The target is a DUF6176 family protein from Halobacteria, with the sequence: MVDAILSKRRVDPEKVDQLRDYFDSLDDRQELFERGLDLEEVYTEAAFLQDDGEGPVLYYYIEQSDDFPPELDREDIDDQDLLELSAEHEAVLNEVCLEPARNGDEERNRFETLFFASTIDRRA

The starting binder is a nanobody, numbered sequentially rather than by an antibody scheme: EVQLQASGGGLVQAGGSLRLSCAASRSILLISSTGWYRQAPGKQRELVASINSVGRIKYPDSVKGRFAISRDNAENTVYLQMNSLKPEDTAVYYCNTRFLSLNSFWGQGTQVTVSS

A model of the two together, with the target as the first chain:
């Protein structure tokens, strides 16, 4: 089965261009990013930006295995470029967003999932 | 099912030391960013130490020089060594691990009480 998760974080209005530039940079590193998602058994990740009337908000959508996170061996994660991407991803989002990712109650920013369906077979 | 198990809290006199442990049931700590947080009654949860996927460490000024975070990949455990404890350090301490996908997991809290 798949867990579908939507969450949001408020973005510092002065740093929206920095946020856009970062995500643009991931286009050149998409294969590396996808290898990281594969190791974590995350099937889909998408990010969206919209002003909700009070300022810019980052919306983040993830589809993942319901047995997340998977068991990993050291050999599976001996990819220094991947480890550096992971650290960069967290650091950039923490810098451009108004609230710290882990100092608040992340559940307040997570949406209640009502329904999920997909024609793509994620577990054959 | 993954579980984070935090332990090592207790009652200690001011100036004393405690070592907290955050152990994972799987090797998830190898690719993640792990942090220790604390929450005193009536206050927001705050970061006290973090170690990211490449081993970079951060501390807020309130604990810098007194607290030390470390990671033991062989034991799937992140430690928080707390020295020179003050009554102001009294709180429930939590560990959290976050992945590239931004999913995160919290451990159960462990109470630290520092008496004067």
């Amino acid at each position: 089965m798949v867990d579908a998760i939507l969450s949001k974080r408020r973005v510092d209005p002065e740093k929206v261009d920095q946020l856009r530039d970062y995500f643009d940079s991931l286009d050149d590193r998409q294969e590396l990013f996808e290898r990281g998602l594969d190791l974590e058994e995350v099937y889909t990740e998408a990010a969206f930006l919209q002003d909700d009337g009070e300022g810019p908000v980052l919306y983040y959508y993830i589809e993942q295995s319901d047995d997340f996170p998977p068991e990993l061996d050291r050999e599976d994660i001996d990819d220094q470029d991947l480890l550096e991407l992971s650290a960069e991803h967290e650091a950039v989002l923490n810098e451009v967003c108004l609230e710290p990712a882990r100092n608040g109650d992340e559940e307040r920013n997570r949406f209640e999932t009502l329904f999920f369906a997909s024609t793509i077979d994620r577990r054959a | 099912e993954v579980q984070l198990q935090a332990s090592g809290g207790g009652l200690v006199q001011a100036g004393g030391s405690l070592r907290l442990s955050c152990a994972a049931s799987r090797s998830i700590l190898l690719i993640s960013s792990t942090g220790w947080y604390r929450q005193a009654p009536g206050k927001q949860r705050e970061l006290v130490a973090s170690i990211n996927s490449v081993g970079r460490i951060k501390y807020p000024d309130s604990v810098k020089g007194r607290f030390a975070i470390s990671r033991d990949n062989a034991e799937n455990t992140v430690y928080l060594q707390m020295n020179s404890l003050k009554p102001e350090d009294t709180a429930v301490y939590y560990c959290n691990t976050r992945f590239l996908s931004l999913n995160s997991f919290w451990g159960q809290g462990t109470q630290v009480t520092v008496s004067s």

All structures and effects on binding below are computed rather than measured, and each outcome reflects how a predicted interface is judged.

The first mutant, L100R with N103Q, looks like an improvement in predicted binding. Both changes lie in CDR3. Like the leucine before it, binder R100 lies against target F33, G36, S86 and H89, but it trades a backbone hydrogen bond to target E40 for hydrogen bonds to S86 and the F33 backbone. Arginine's long stem and polar tip plausibly suit this mixed surface. Binder Q103 keeps its predecessor's contacts with target Q64 and F68 and also reaches I62. This variant becomes the working design.

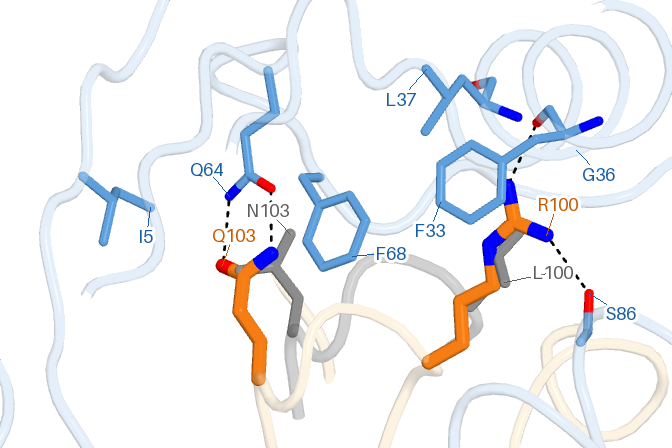
L100R and N103Q near target F33, S86, Q64 and F68, with old side chains gray, new ones orange and target residues blue. Only one of the repeated predictions is pictured each time, with dashes for its possible hydrogen bonds; the text goes by what most predictions agree on, which may be fewer bonds.

Binding with I28V and S101N is predicted to improve. In CDR1, binder V28 rests on target P69 as isoleucine does. In CDR3, binder S101 only grazes target E45, Y60, I62 and F68, whereas the larger asparagine settles against I62. Binder R100 also gains a salt bridge to target E40, so the benefit may be partly indirect. Both changes are carried forward.

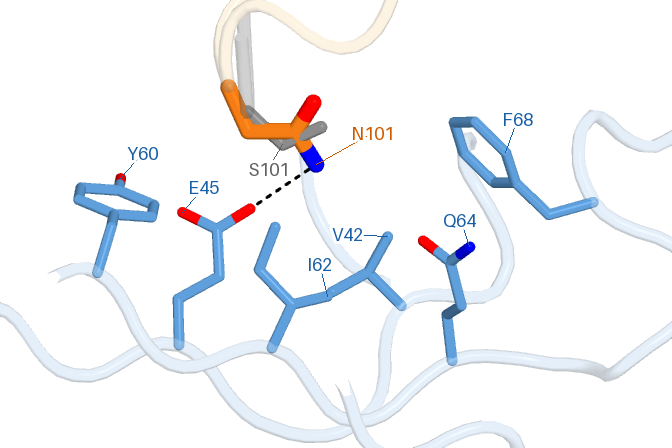
S101N among target E45, Y60, I62 and F68.

Following S33Y and F105W, the binder is expected to bind the target more weakly. Tyrosine in CDR1 presses on target E90, which serine hardly reaches. In CDR3, binder F105 spans target F68 and P69, but tryptophan keeps only F68. Binder S27 and L30 also lose contacts, suggesting that the larger rings fit less comfortably. The working design is unchanged.

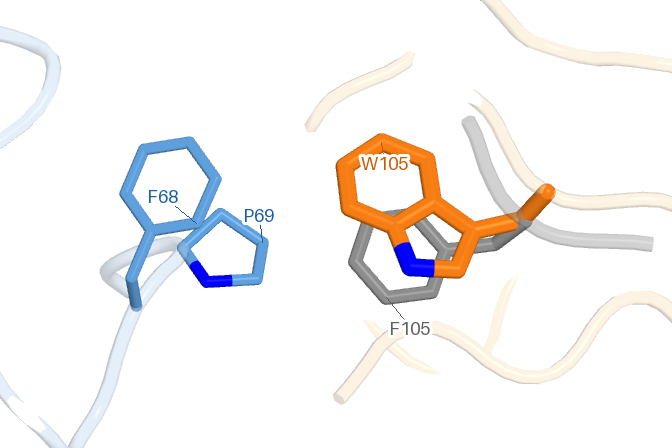
F105W beside target F68 and P69.

L30G with L102G probably impairs binding severely, according to the prediction. In the working design, binder L30 in CDR1 lies along target loop residues L72 and R74 through I77, while binder L102 in CDR3 meets target R9 and L93. Glycine removes both hydrophobic side chains and makes the backbone more flexible. The variant cannot be placed reliably on the target, so this explanation rests on the old contacts alone. It is discarded.

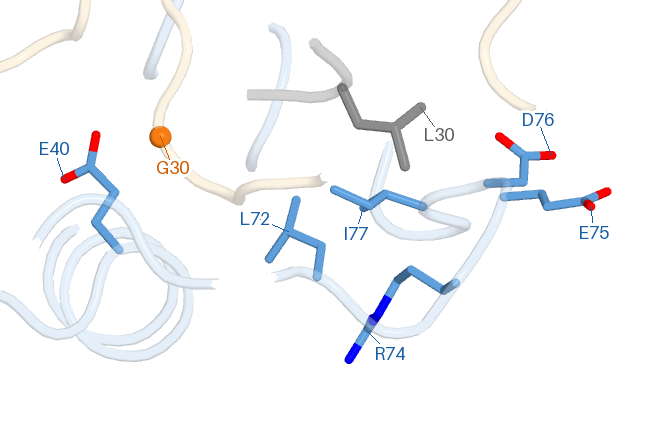
L30G laid onto the earlier design's pose, near target L72 and R74 through I77.

The V28I and S53P variant is predicted to bind the target about equally well. Binder position 28 touches target P69 with either side chain. In CDR2, binder S53 merely brushes target L83 and A87, and proline brushes only L83. Neither change adds a substantial contact of its own, which may explain the even result, and neither is kept.

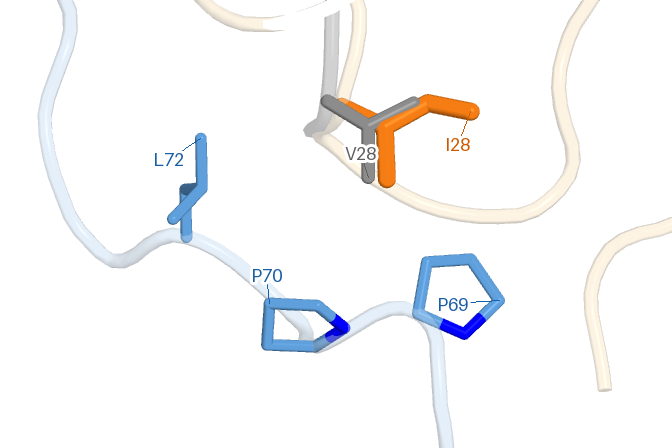
V28I beside target P69, P70 and L72.

The S33T and S53L form of the binder grips the target more tightly in the prediction. Binder T33, like serine, makes only glancing contact with target E90. Binder L53, however, reaches the target helix and rests on S86, while binder N101 gains contact with target Y60. Leucine may fill space that serine and proline leave open, although its effect cannot be separated from that of threonine. Both changes enter the working design.

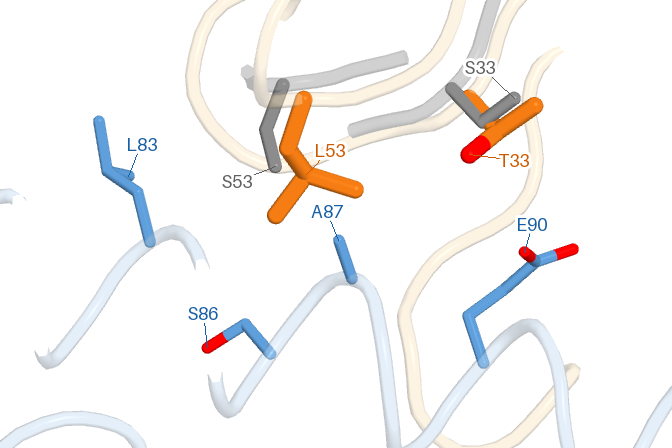
S53L and S33T near target L83, S86, A87 and E90.

The R26S and L102P mutant looks like a step backward in computed binding. Binder R26 in CDR1 forms a salt bridge with target D67 and hydrogen bonds to the backbone of D67 and P69. The short, neutral serine only skims that loop. Binder P102 keeps target L93 and adds Y60, but the backbone hydrogen bond to target R9 disappears. Lost polar contacts in both binder loops are a likely cause, and the changes are dropped.

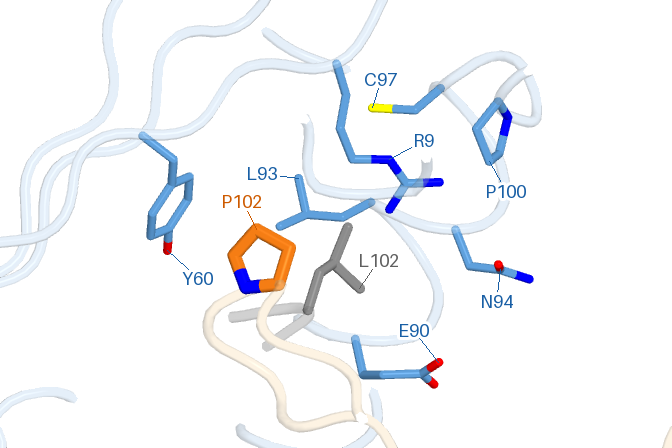
L102P among target R9, Y60 and L93.

Predicted binding with T33I and N52F worsens sharply. Binder I33 makes fuller contact with target E90 than threonine does, but offers the carboxylate no hydroxyl group. In CDR2, binder N52 lightly touches target A87, while phenylalanine finds no steady partner. The variant seems to add hydrophobic bulk where the target has little use for it, and binder L30, I31 and V54 all lose contacts. It is set aside.

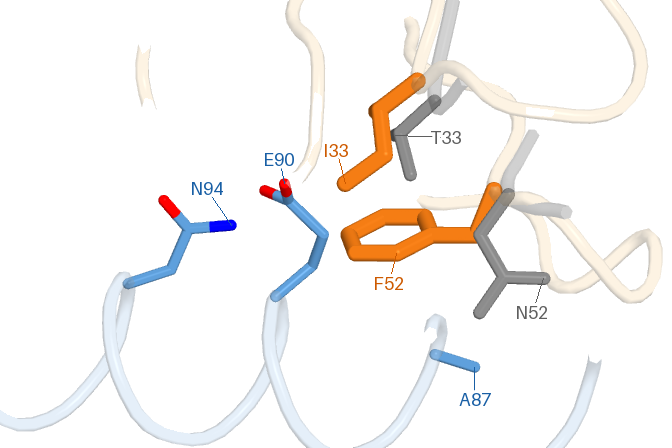
T33I and N52F near target A87, E90 and N94.

Following N52D and R98H, the modelled binder holds the target more weakly. Binder R98 in CDR3 forms a salt bridge with target E90 and touches N94, whereas histidine lies against target E90 and R102 without that bridge. Binder D52 stays at the fringe of target A87, but brings a negative charge toward a helix that bears E84 and E90. Either shift in charge could contribute, and the pair does not distinguish them. Neither is retained.

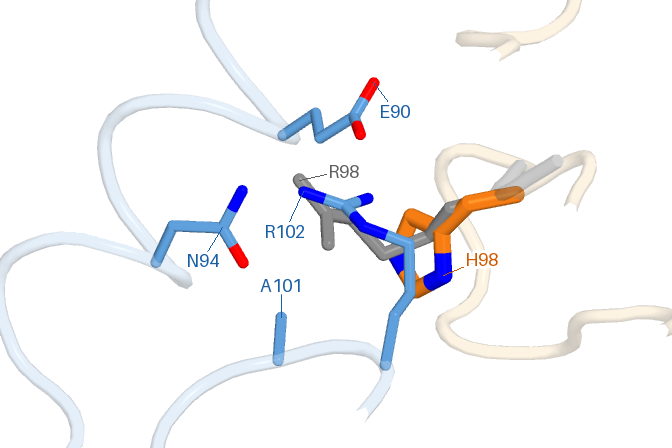
R98H among target E90, N94 and R102.

R56G with F99P is predicted to impair binding greatly. Glycine removes the salt bridge between binder R56 in CDR2 and target E84. In CDR3, binder F99 covers target F68 and P69, while proline reaches only F68 and restricts the backbone. Binder S27 also loses backbone hydrogen bonds to target E71 and L72, so the disturbance appears to spread along the target loop. The working design stands.

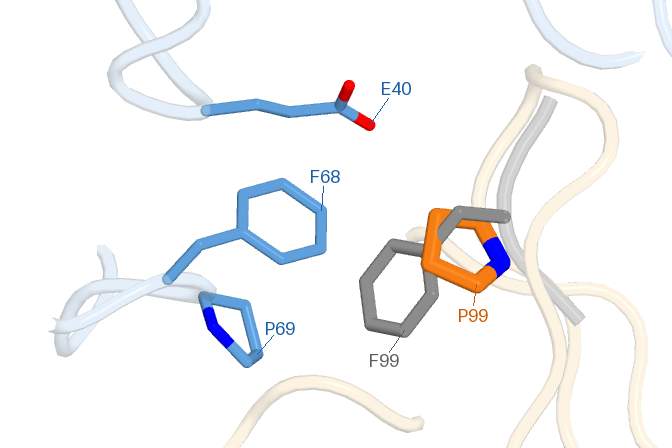
F99P near target E40, F68 and P69.

The V28L and N101K variant binds the target far worse, by prediction. Binder L28 largely loses the contact that valine makes with target P69. Binder N101 hydrogen-bonds to target E45 and rests on Y60 and I62. Lysine instead forms salt bridges with target E40 and E45, keeps I62 and exchanges Y60 for V42. The new charge pairs may not repay the cost of burying lysine, or the contacts lost in CDR1. The variant is rejected.

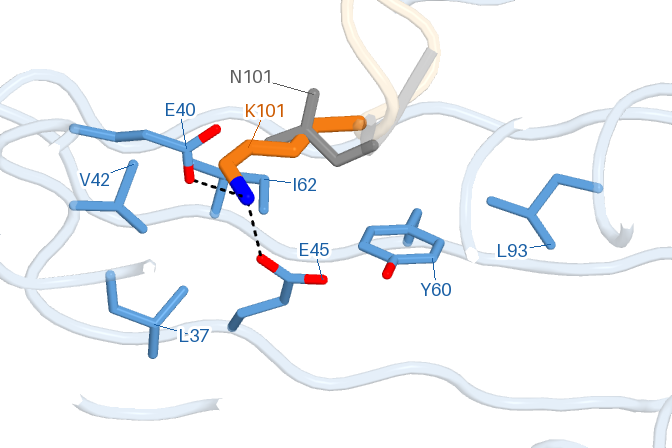
N101K among target E40, V42, E45, Y60 and I62.

The I31L and S104G form is expected to grip the target less tightly. In CDR1, binder I31 touches target L39 and L72, while the differently branched leucine keeps L72 but shifts from L39 to I77. In CDR3, glycine removes the hydrogen bond from binder S104 to target E106. Either the altered fit or the missing bond could be responsible, and both changes are left behind.

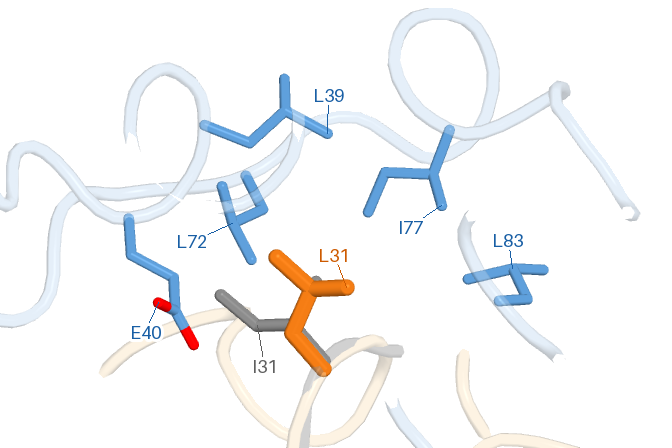
I31L among target L39, L72 and I77.

The V28I and R98G mutant looks like a gain in predicted binding. Binder I28 still rests on target P69. Binder G98 gives up the salt bridge to target E90 and scarcely meets the target, but binder T33 now hydrogen-bonds to E90 and, through its backbone, to target R102. Removing a bulky positive side chain may let that target arginine approach. V28I brings no gain alongside S53P, which points toward R98G without isolating it. Both changes join the working design.

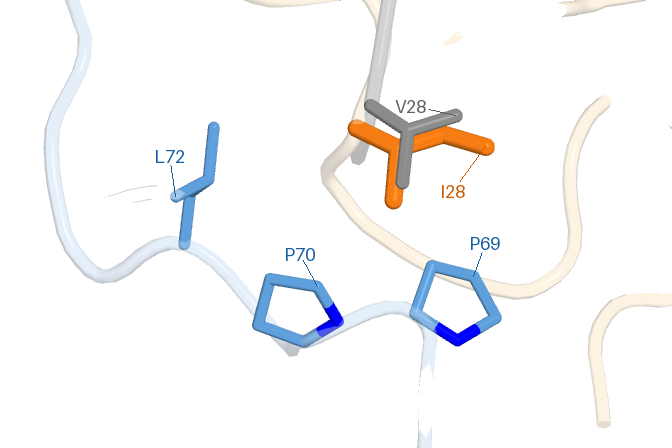
V28I next to target P69, P70 and L72.

Binding with R56T and F99Y is computed to worsen greatly. Binder R56 now only grazes target E84, and threonine makes no lasting contact. Binder Y99 keeps target F68 but leaves P69, touching V42 and I62 and hydrogen-bonding to E40 and E45. Binder S27 meanwhile loses backbone hydrogen bonds to the target loop. The added hydroxyl may draw the ring away from a more useful position. Neither change is adopted.

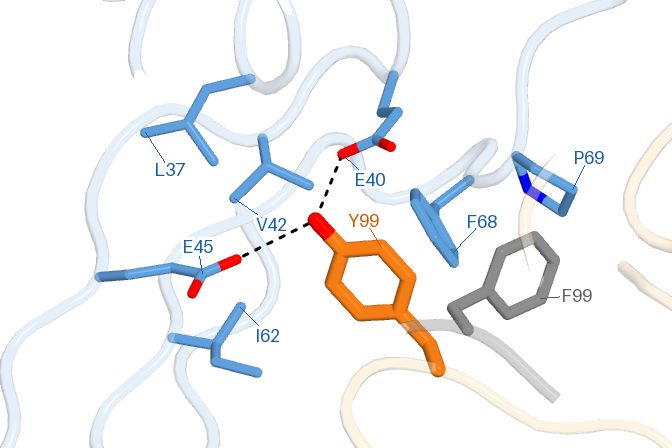
F99Y among target E40, E45, F68 and P69.

Following T33S and R100M, the binder is predicted to bind much more weakly. Binder S33 preserves hydrogen bonding to target E90 and R102, though it no longer lies against R102. Binder M100 still contacts target F33, G36 and S86, but cannot reproduce arginine's salt bridge to E40 or its hydrogen bonds to F33 and S86. This suggests that the site rewards polar bonding as well as bulk, although the serine may share the blame. The working design is kept.

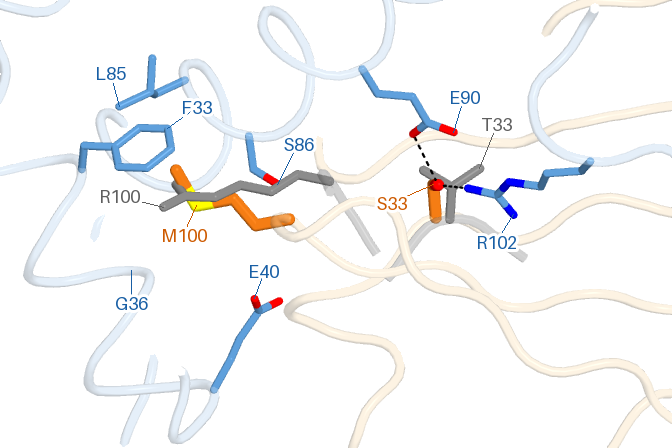
R100M and T33S near target F33, E40, S86, E90 and R102.

S27T with N96T probably impairs binding by a wide margin, as modelled. In CDR1, binder T27 still hydrogen-bonds to target E71 and L72, but loses serine's backbone pairing and close fit with L72. At the base of CDR3, binder N96 hydrogen-bonds to target R102, whereas threonine has no stable contact. The backbone bond from binder T33 to that arginine also goes. Threonine's branching may be awkward at either site, and the variant is not pursued.

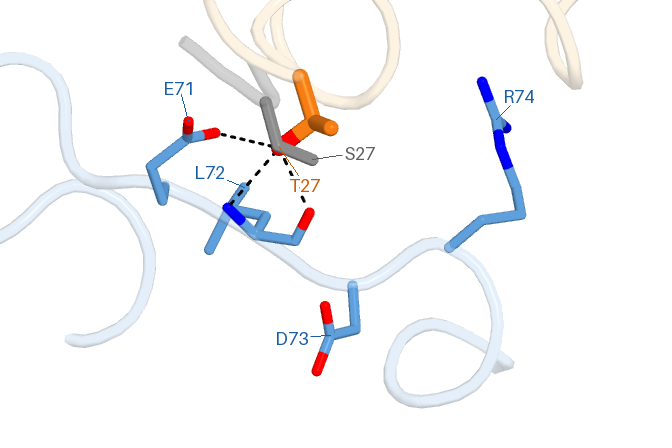
S27T beside target E71, L72, D73 and R74.

The L53R and S104G variant is expected to bind the target far worse. In the working design, binder L53 sits on target L83 and S86, and binder S104 lightly touches target R102 and E106. Arginine puts a charge on a partly hydrophobic patch, and glycine may loosen CDR3. No dependable bound arrangement emerges, so there are no new contacts to test either idea. The changes are not kept.

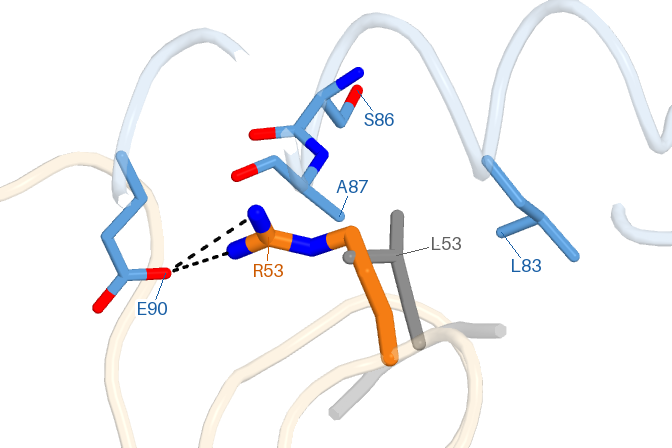
L53R laid onto the earlier design's pose, near target L83, S86, A87 and E90.

The best design overall is the one produced by V28I and R98G. It differs from the start by S33T, S53L, R98G, L100R, S101N and N103Q, with position 28 back at isoleucine. Its interface is confidently modelled, and its predicted binding is far better than that of the starting nanobody.

Its sequence is: EVQLQASGGGLVQAGGSLRLSCAASRSILLISTTGWYRQAPGKQRELVASINLVGRIKYPDSVKGRFAISRDNAENTVYLQMNSLKPEDTAVYYCNTGFRNLQSFWGQGTQVTVSS

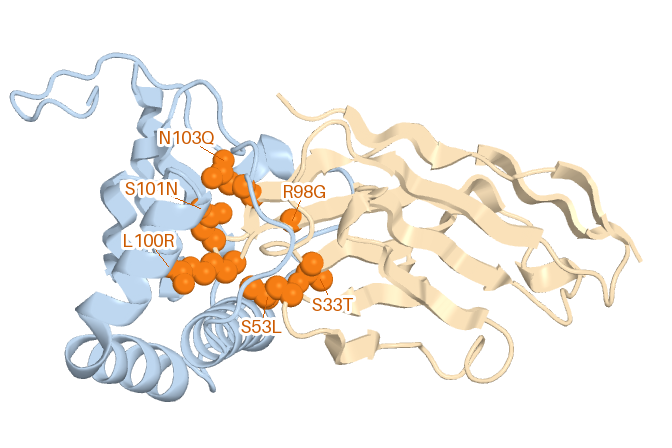
The final complex, with the target pale blue, the binder pale orange and side chains that differ from the start as orange spheres.

Because the changes come in pairs, preferences at single positions remain inferences. In the binder's CDR3, the predictions favor arginine at 100, reaching target F33, E40 and S86, and neutral amides at 101 and 103, bonding to target E45 and Q64. They also favor leucine at binder position 102 against target L93, and phenylalanines at binder positions 99 and 105 over target F68 and P69.

Along the target loop from D67 to I77, the predictions favor binder R26 for its charge, a small S27 for backbone pairing, and aliphatic side chains: isoleucine or valine at 28, leucine at 30 and isoleucine at 31. Binder L53 suits the target helix at L83 and S86. Around target E90 and R102, the preferred binder combination is compact and polar, with T33 and N96 supplying hydrogen bonds and G98 leaving room.

The predictions disfavor variants with bulky side chains at binder position 33, proline or tyrosine at 99, methionine at 100, added positive charge at 53 or 101, or glycine at 30, 102 or 104. They tend to reward new contacts that leave CDR1's hold on the target loop intact.